Side-chain replacements in a minibinder against a Bacillaceae HPr protein

The target is an HPr family phosphocarrier protein from Bacillaceae: MTIKEEQILCQKLTHEAIIKLVEKANEFDSNVLVETHHKRLNAKSILSMAMFGGTNGNITIYASGKDSDDAVTALKTIFNNVNFSNVST

The starting minibinder is: SMVAARMERFIRYVQATARVAAAEIEAETGGGLSDDEVMRRTEARTERRGYSPTREMERFLRENHQ

Structure prediction before any mutation:
């Protein structure tokens, strides 16, 4: 129920990933942030995520709250599914 | 699929709206604001202009999340 942090190497946030991440993040009570390029984006805000989506590099997921472990796990799964499809290898 | 196509169209709409607002803010301030402050003002400006991308996404998901 505390803070959970997970760093993920991301090839690129696609528009599909952005929408799925925002949708999933809104299912949790925890605050959820995605940090990229020195910006911490509210993962529950489609405007924030859409504006800075499409970047690549390291992405850090932060979640703070009672369901923070579940939140980070769910977002990580979305990242892996979408990024893996793009890479194919 | 119609849902995937609508998601793509929606996100492009949000991006275009955000880019316009951010460009206006940077022009008005001469680029002297931090990125966080530009983002905050961008969100506020889009909300004041009549349509909230966040509310539109909530409506979209409600109509298509069946």
């Amino acid at each position: 129920m505390t803070i959970k942090e997970e760093q993920i190497l991301c090839q690129k946030l696609t528009h599909e990933a952005i929408i799925k991440l925002v949708e999933k993040a809104n299912e949790f009570d925890s605050n959820v942030l995605v940090e990229t390029h020195h910006k911490r984006l509210n993962a529950k805000s489609i405007l924030s995520m859409a504006m800075f989506g499409g970047t690549n590099g390291n992405i850090t997921i932060y979640a703070s709250g009672k369901d923070s472990d579940d939140a980070v796990t769910a977002l990580k799964t979305i990242f892996n599914n979408v990024n893996f499809s793009n890479v194919s290898t | 699929s119609m849902v995937a196509a609508r998601m793509e169209r929606f996100i492009r709409y949000v991006q275009a709206t955000a880019r316009v607002a951010a460009a206006e803010i940077e022009a008005e301030t001469g680029g002297g604001l931090s990125d966080d402050e530009v983002m905050r003002r961008t969100e506020a400006r889009t909300e004041r202009r009549g349509y909230s991308p966040t509310r539109e996404m909530e409506r979209f998901l409600r109509e298509n999340h069946q």

All structures and binding effects described here come from computation rather than measurement.

The first mutant, L61Y/H65F, comes out about level with the starting design in the prediction. In the binder's third helix, tyrosine keeps the leucine's contact with target E23 and also reaches target I19. In the loop beyond, phenylalanine gives up the histidine's hydrogen bond to E23 and only grazes target I19 and K20. Gain and loss may cancel, and the starting design remains the reference.

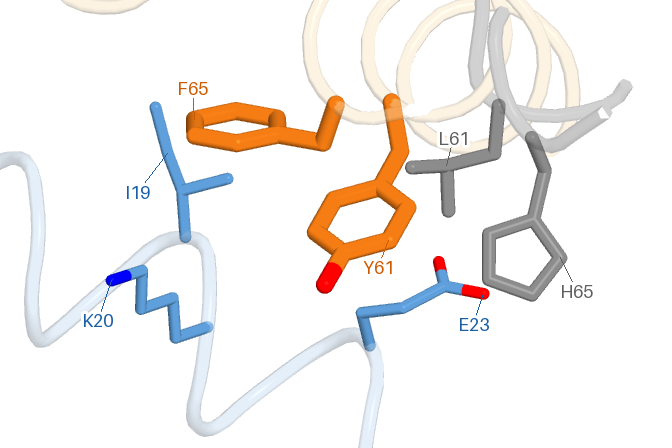
L61Y/H65F beside target I19, K20 and E23, with old side chains in gray, new ones in orange and target residues in blue. Throughout, dashed lines are the polar contacts of just the one model drawn; a bond that most other predictions lack is treated as absent in the text.

I11V/T54D comes out ahead in the prediction and becomes the reference. In the binder's first helix, isoleucine lies against target H15, I19, I46 and A50, and the shorter valine keeps H15 and I19. Binder F10 picks up target I46, while D54 in the third helix brushes target K44, S45 and I46. A smaller residue at 11 may let the helix settle better, but either replacement could be responsible.

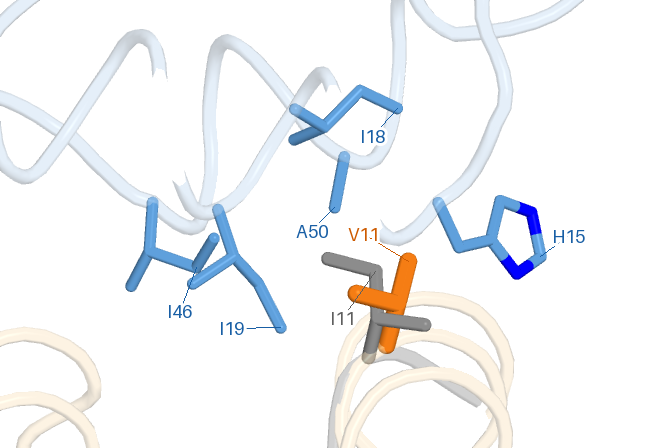
I11V among target H15, I18, I19, I46 and A50.

With Y13R, also in the first helix, the mutant comes out ahead in the prediction, and the arginine is carried forward. Neither side chain makes a lasting contact with the target. Nearby, binder F10 gains target I19 and binder V14 loses target I46, but these shifts do not clearly explain the improvement.

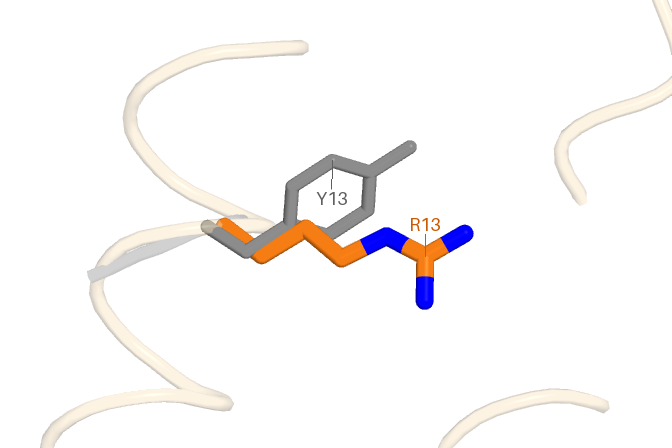
Y13R, with no target residue near enough to be drawn.

Q15W falls behind the reference in the prediction and is dropped. This first-helix glutamine hydrogen-bonds to target H15 and to the backbone of target A50, against which it also rests. Tryptophan exchanges all of that for contact with target M51. The added nonpolar surface apparently does not repay the loss of a well-placed amide, which can both donate and accept hydrogen bonds.

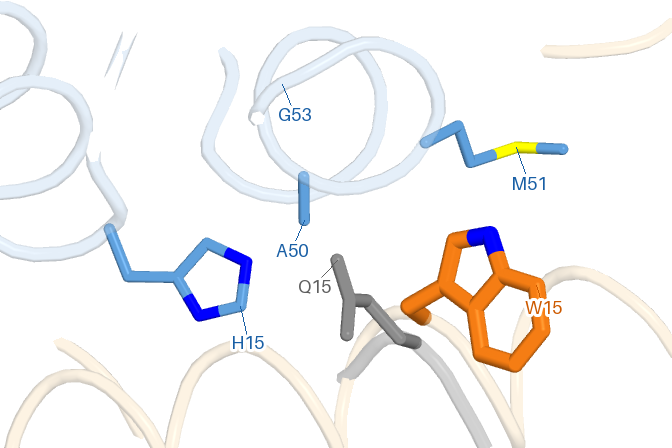
Q15W with target H15, A50, M51 and G53.

In the binder's second helix, E43A leaves the prediction essentially unchanged, so the reference keeps its glutamate. That side chain leans on target L47, which alanine hardly reaches. Elsewhere, binder V14 gains target I46 and binder H65 loses its hydrogen bond to target E23. Neither the charge nor the length of residue 43 seems essential.

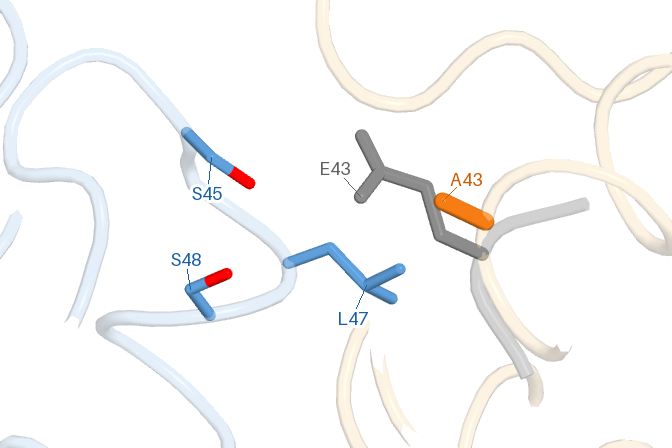
E43A next to target S45, L47 and S48.

V11K/E43H comes out far behind in the prediction and is discarded. The mutant cannot be placed reliably on the target, so there are no new contacts to read. In the reference, V11 sits against target H15 and I19, and E43 against target L47. Burying a long, charged lysine is the likelier problem, since position 43 tolerates alanine, although histidine there is not tested alone.

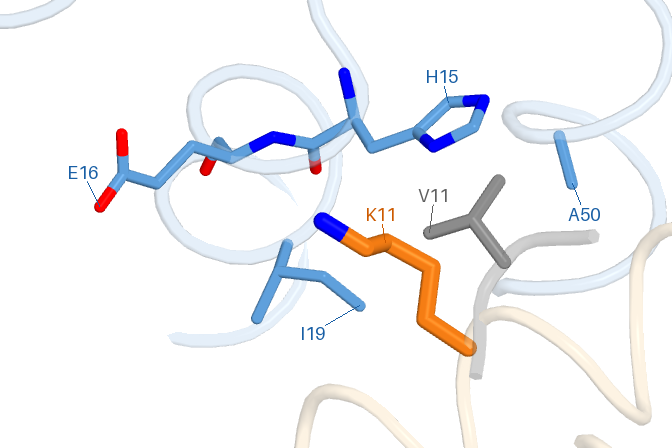
V11K with target H15, E16, I19 and A50.

The prediction puts S52H about even with the reference, which stays as it is. The position lies in the loop before the binder's third helix, and neither serine nor histidine holds on to the target. Other binder residues gain packing around target I46 and L47, while binder F10 and F60 lose target I19, a redistribution with no evident net benefit.

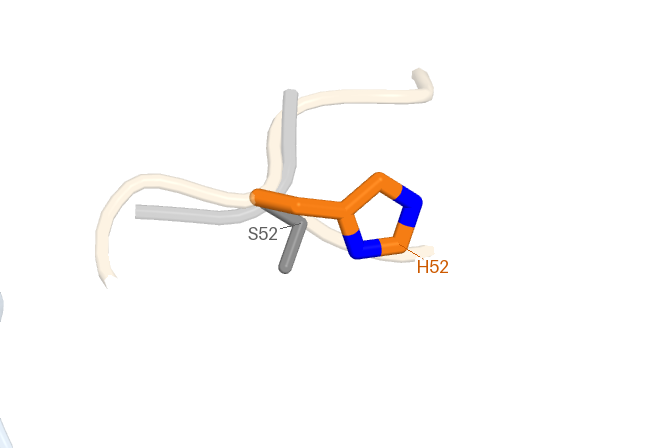
S52H, with no target residue within drawing range.

D36Y/F60R also comes out about level in the prediction and is not kept. In the second helix, aspartate only skims target R40, and tyrosine finds no regular partner. In the third, arginine loses the phenylalanine's contact with target I19. New hydrogen bonds, from binder R19 to the backbone of target M51 and G53 and from binder D54 to target S45, may offset this and further losses at target E16, I19 and E23.

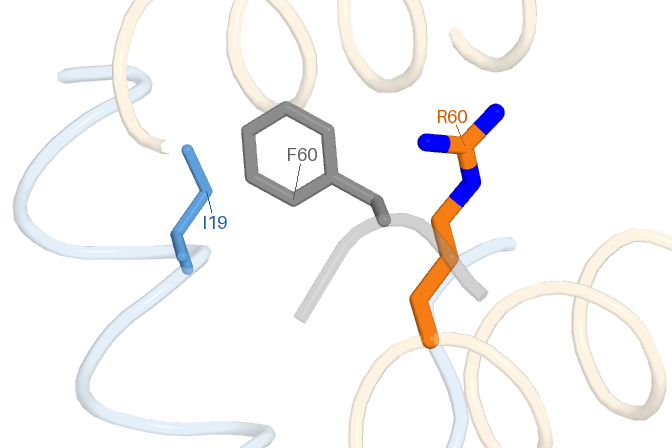
F60R beside target I19.

Q15F lands far behind the reference in the prediction, and glutamine stays. No dependable bound arrangement emerges for this mutant. A phenyl ring cannot reproduce the amide's hydrogen bonds to target H15 and the A50 backbone. Together with the tryptophan result, this suggests that the site suits a slender polar side chain better than a bulky aromatic one.

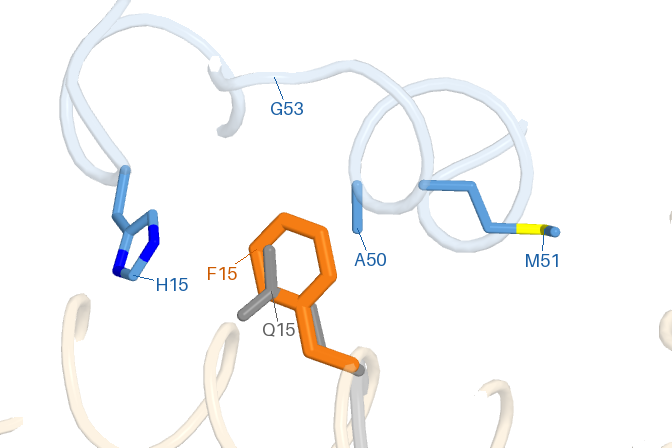
Q15F with target H15, A50, M51 and G53.

At the start of the binder's third helix, P53M comes out far behind in the prediction and is set aside. Proline rests against target L47, whereas the mutant's position on the target is uncertain. Methionine is hydrophobic too, so what matters may be proline's compact shape or the way its ring restrains the backbone where the helix begins.

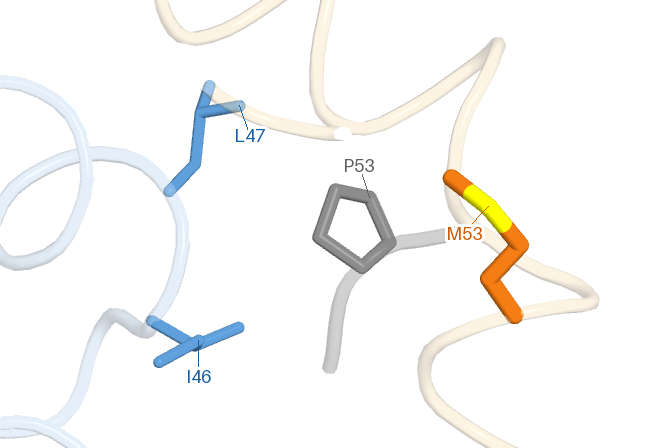
P53M laid onto the reference pose, near target I46 and L47.

A4L/T17K moves ahead in the prediction, and both first-helix replacements join the reference. Alanine at 4 has no regular partner, but leucine reaches target E16, whose side chain offers nonpolar carbons beneath its charged tip. Position 17 makes no steady contact before or after, and binder V14 loses target L47. The added leucine packing is a plausible cause, though lysine, a better helix former than threonine, could contribute.

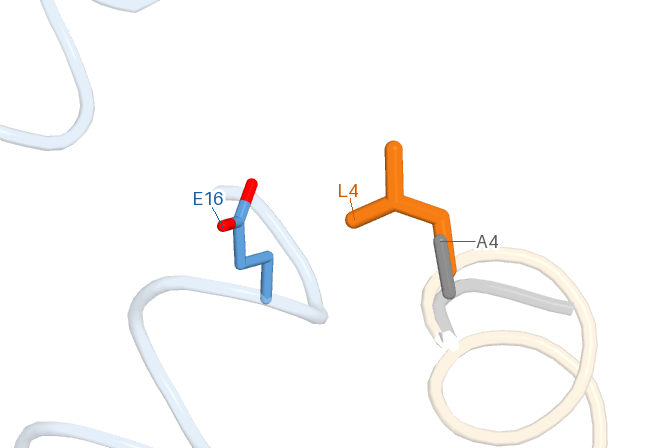
A4L beside target E16.

For M39F/G50L, the prediction is far behind the reference, with no trustworthy placement, and neither replacement is kept. In the reference's second helix, M39 fits against target L47, S48 and M51, where a rigid ring may fit less well than a flexible chain. Binder G50 has no stable target contact, but its loop may need glycine's backbone freedom. The two effects cannot be separated.

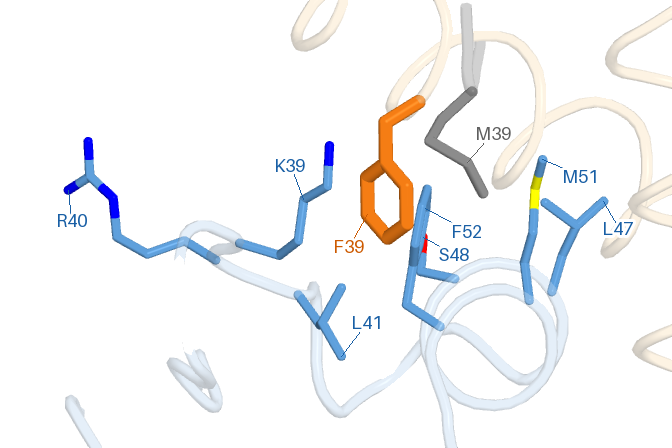
M39F laid onto the reference pose, among target K39, R40, L41, L47, S48, M51 and F52.

T46M, in the second helix, comes out ahead in the prediction and becomes the reference. Threonine scarcely reaches target L47, while the longer methionine packs against it, and binder V14 regains L47 as well. Better cover of this leucine seems to outweigh the losses: binder T42 leaves L47, V11 loses a contact with target A50, and Q15 loses its hydrogen bond to target H15.

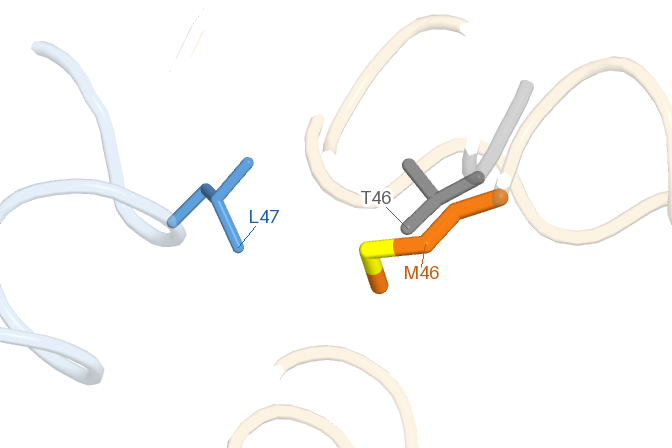
T46M beside target L47.

F10D/L61S ends up far behind in the prediction and is rejected, with no reliable complex to inspect. In the reference, binder F10 covers target I19 and I46, and binder L61 lies along target E23. Both replacements remove nonpolar surface, and aspartate would bring a charge up against the isoleucines. That is probably costly, but the serine may share the blame.

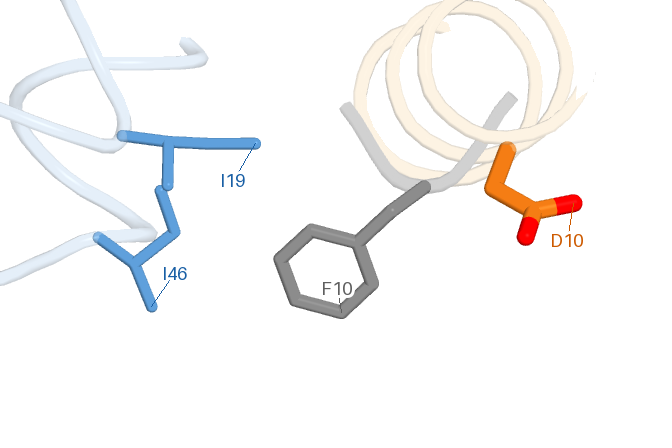
F10D laid onto the reference pose, near target I19 and I46.

The prediction places M7F/D35P behind the reference, so neither is carried on. Phenylalanine in the first helix meets the same target residues as methionine, E16 and I19. Proline, early in the second helix, removes the aspartate's salt bridge to target K39. That lost charge pair is the most visible explanation, although backbone strain or the bulk of the ring could also matter.

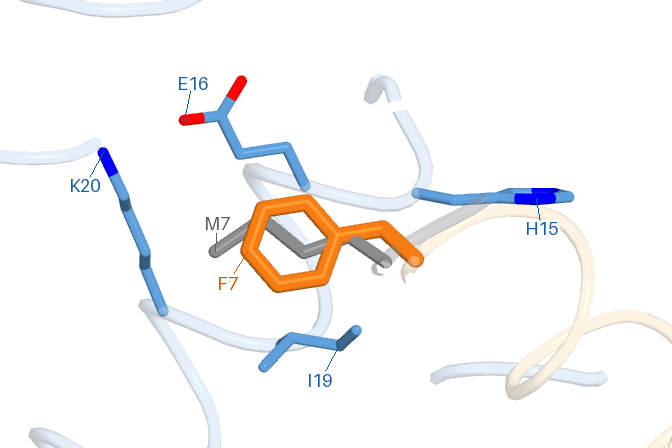
M7F with target H15, E16, I19 and K20.

E8N/A22M comes out ahead in the prediction and is taken into the reference. Both positions are in the first helix. Asparagine preserves the glutamate's hydrogen bond to target H15 without packing against that residue. Methionine lightly touches target M51, as alanine does, and also F52. Binder Q15 gains target M51, while binder V14 and M39 lose target A50 and S48, respectively. These modest changes do not reveal which replacement helps.

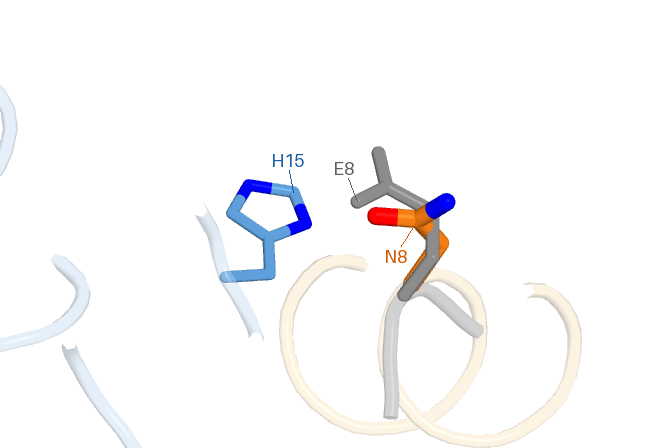
E8N beside target H15.

F10R on its own falls far behind in the prediction, and phenylalanine is retained. The ring lies on target I46 in the current reference, and the arginine mutant has no convincing bound position. With the earlier aspartate mutant, this points to a need for nonpolar character at binder position 10, whether for the interface or for the binder's own fold.

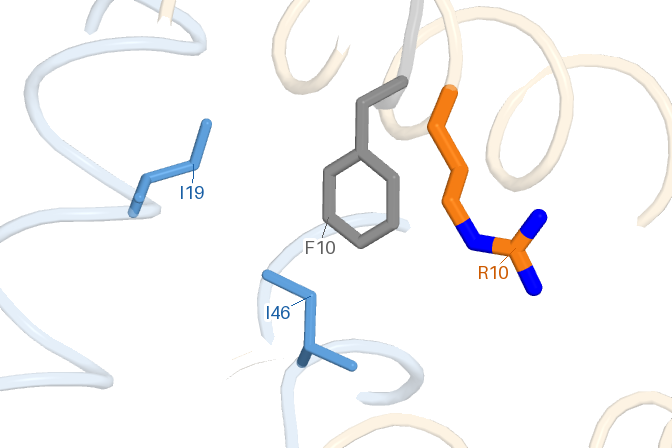
F10R with target I19 and I46.

V11L/L61Y comes out behind in the prediction, leaving the reference unchanged. Leucine keeps the valine's contacts with target H15 and I19 and adds I18, I46 and A50, while tyrosine at 61 stays on target E23. Binder M57, however, loses target I19. Since L61Y appears earlier in a roughly neutral pair, suspicion falls on position 11, where a larger side chain may touch more of the target yet disturb the packing around it.

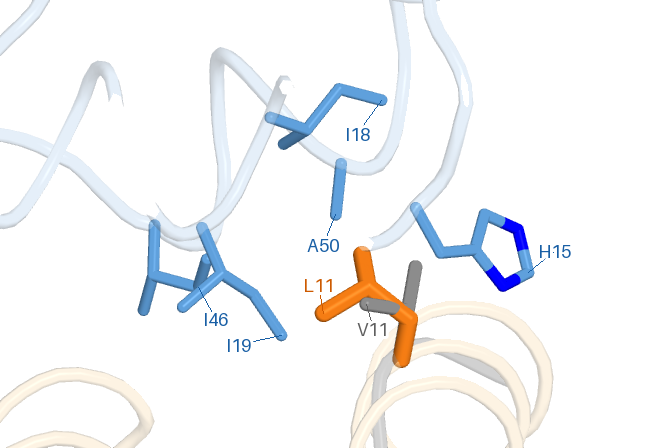
V11L among target H15, I18, I19, I46 and A50.

The best design overall carries A4L/E8N/I11V/Y13R/T17K/A22M/T46M/T54D. It comes out far ahead of the starting design in the prediction, with a confidently modelled interface.

Its sequence is: SMVLARMNRFVRRVQAKARVAMAEIEAETGGGLSDDEVMRRTEARMERRGYSPDREMERFLRENHQ

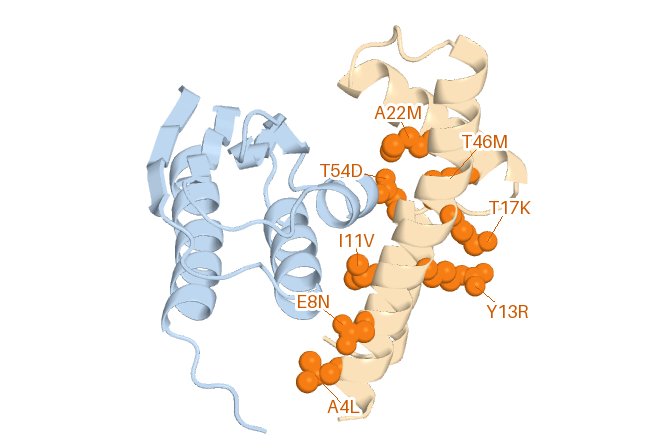
The whole final complex, with the target in pale blue, the binder in pale orange and side chains that differ from the start as orange spheres.

Against this target, the predictions favor a binder that covers target I19, I46, L47 and M51 with nonpolar side chains of fitting size. Binder M7, V11, M57 and F60 gather around I19, and F10 and M57 cover I46. Binder V14, M39, E43, M46 and P53 surround L47, and A18 meets M51. Single replacements give the clearest support to phenylalanine at 10, methionine at 46 and proline at 53. Valine at 11, methionine at 39 and a leucine at 4 reaching target E16 also appear favored, though that evidence comes from paired replacements.

Among polar contacts, the predictions favor glutamine at binder position 15, hydrogen-bonded to the backbone of target A50. They are also consistent with keeping a hydrogen-bonding residue at 8 for target H15 and an acidic one at 35 for target K39. The choices to avoid are aromatic rings at 15, charge at 10 and methionine in place of P53, and probably also charge or extra bulk at 11 and the M39F/G50L pair. Touching more of the target does not by itself improve predicted binding: a longer side chain appears to help where there is room for it, as beside target L47.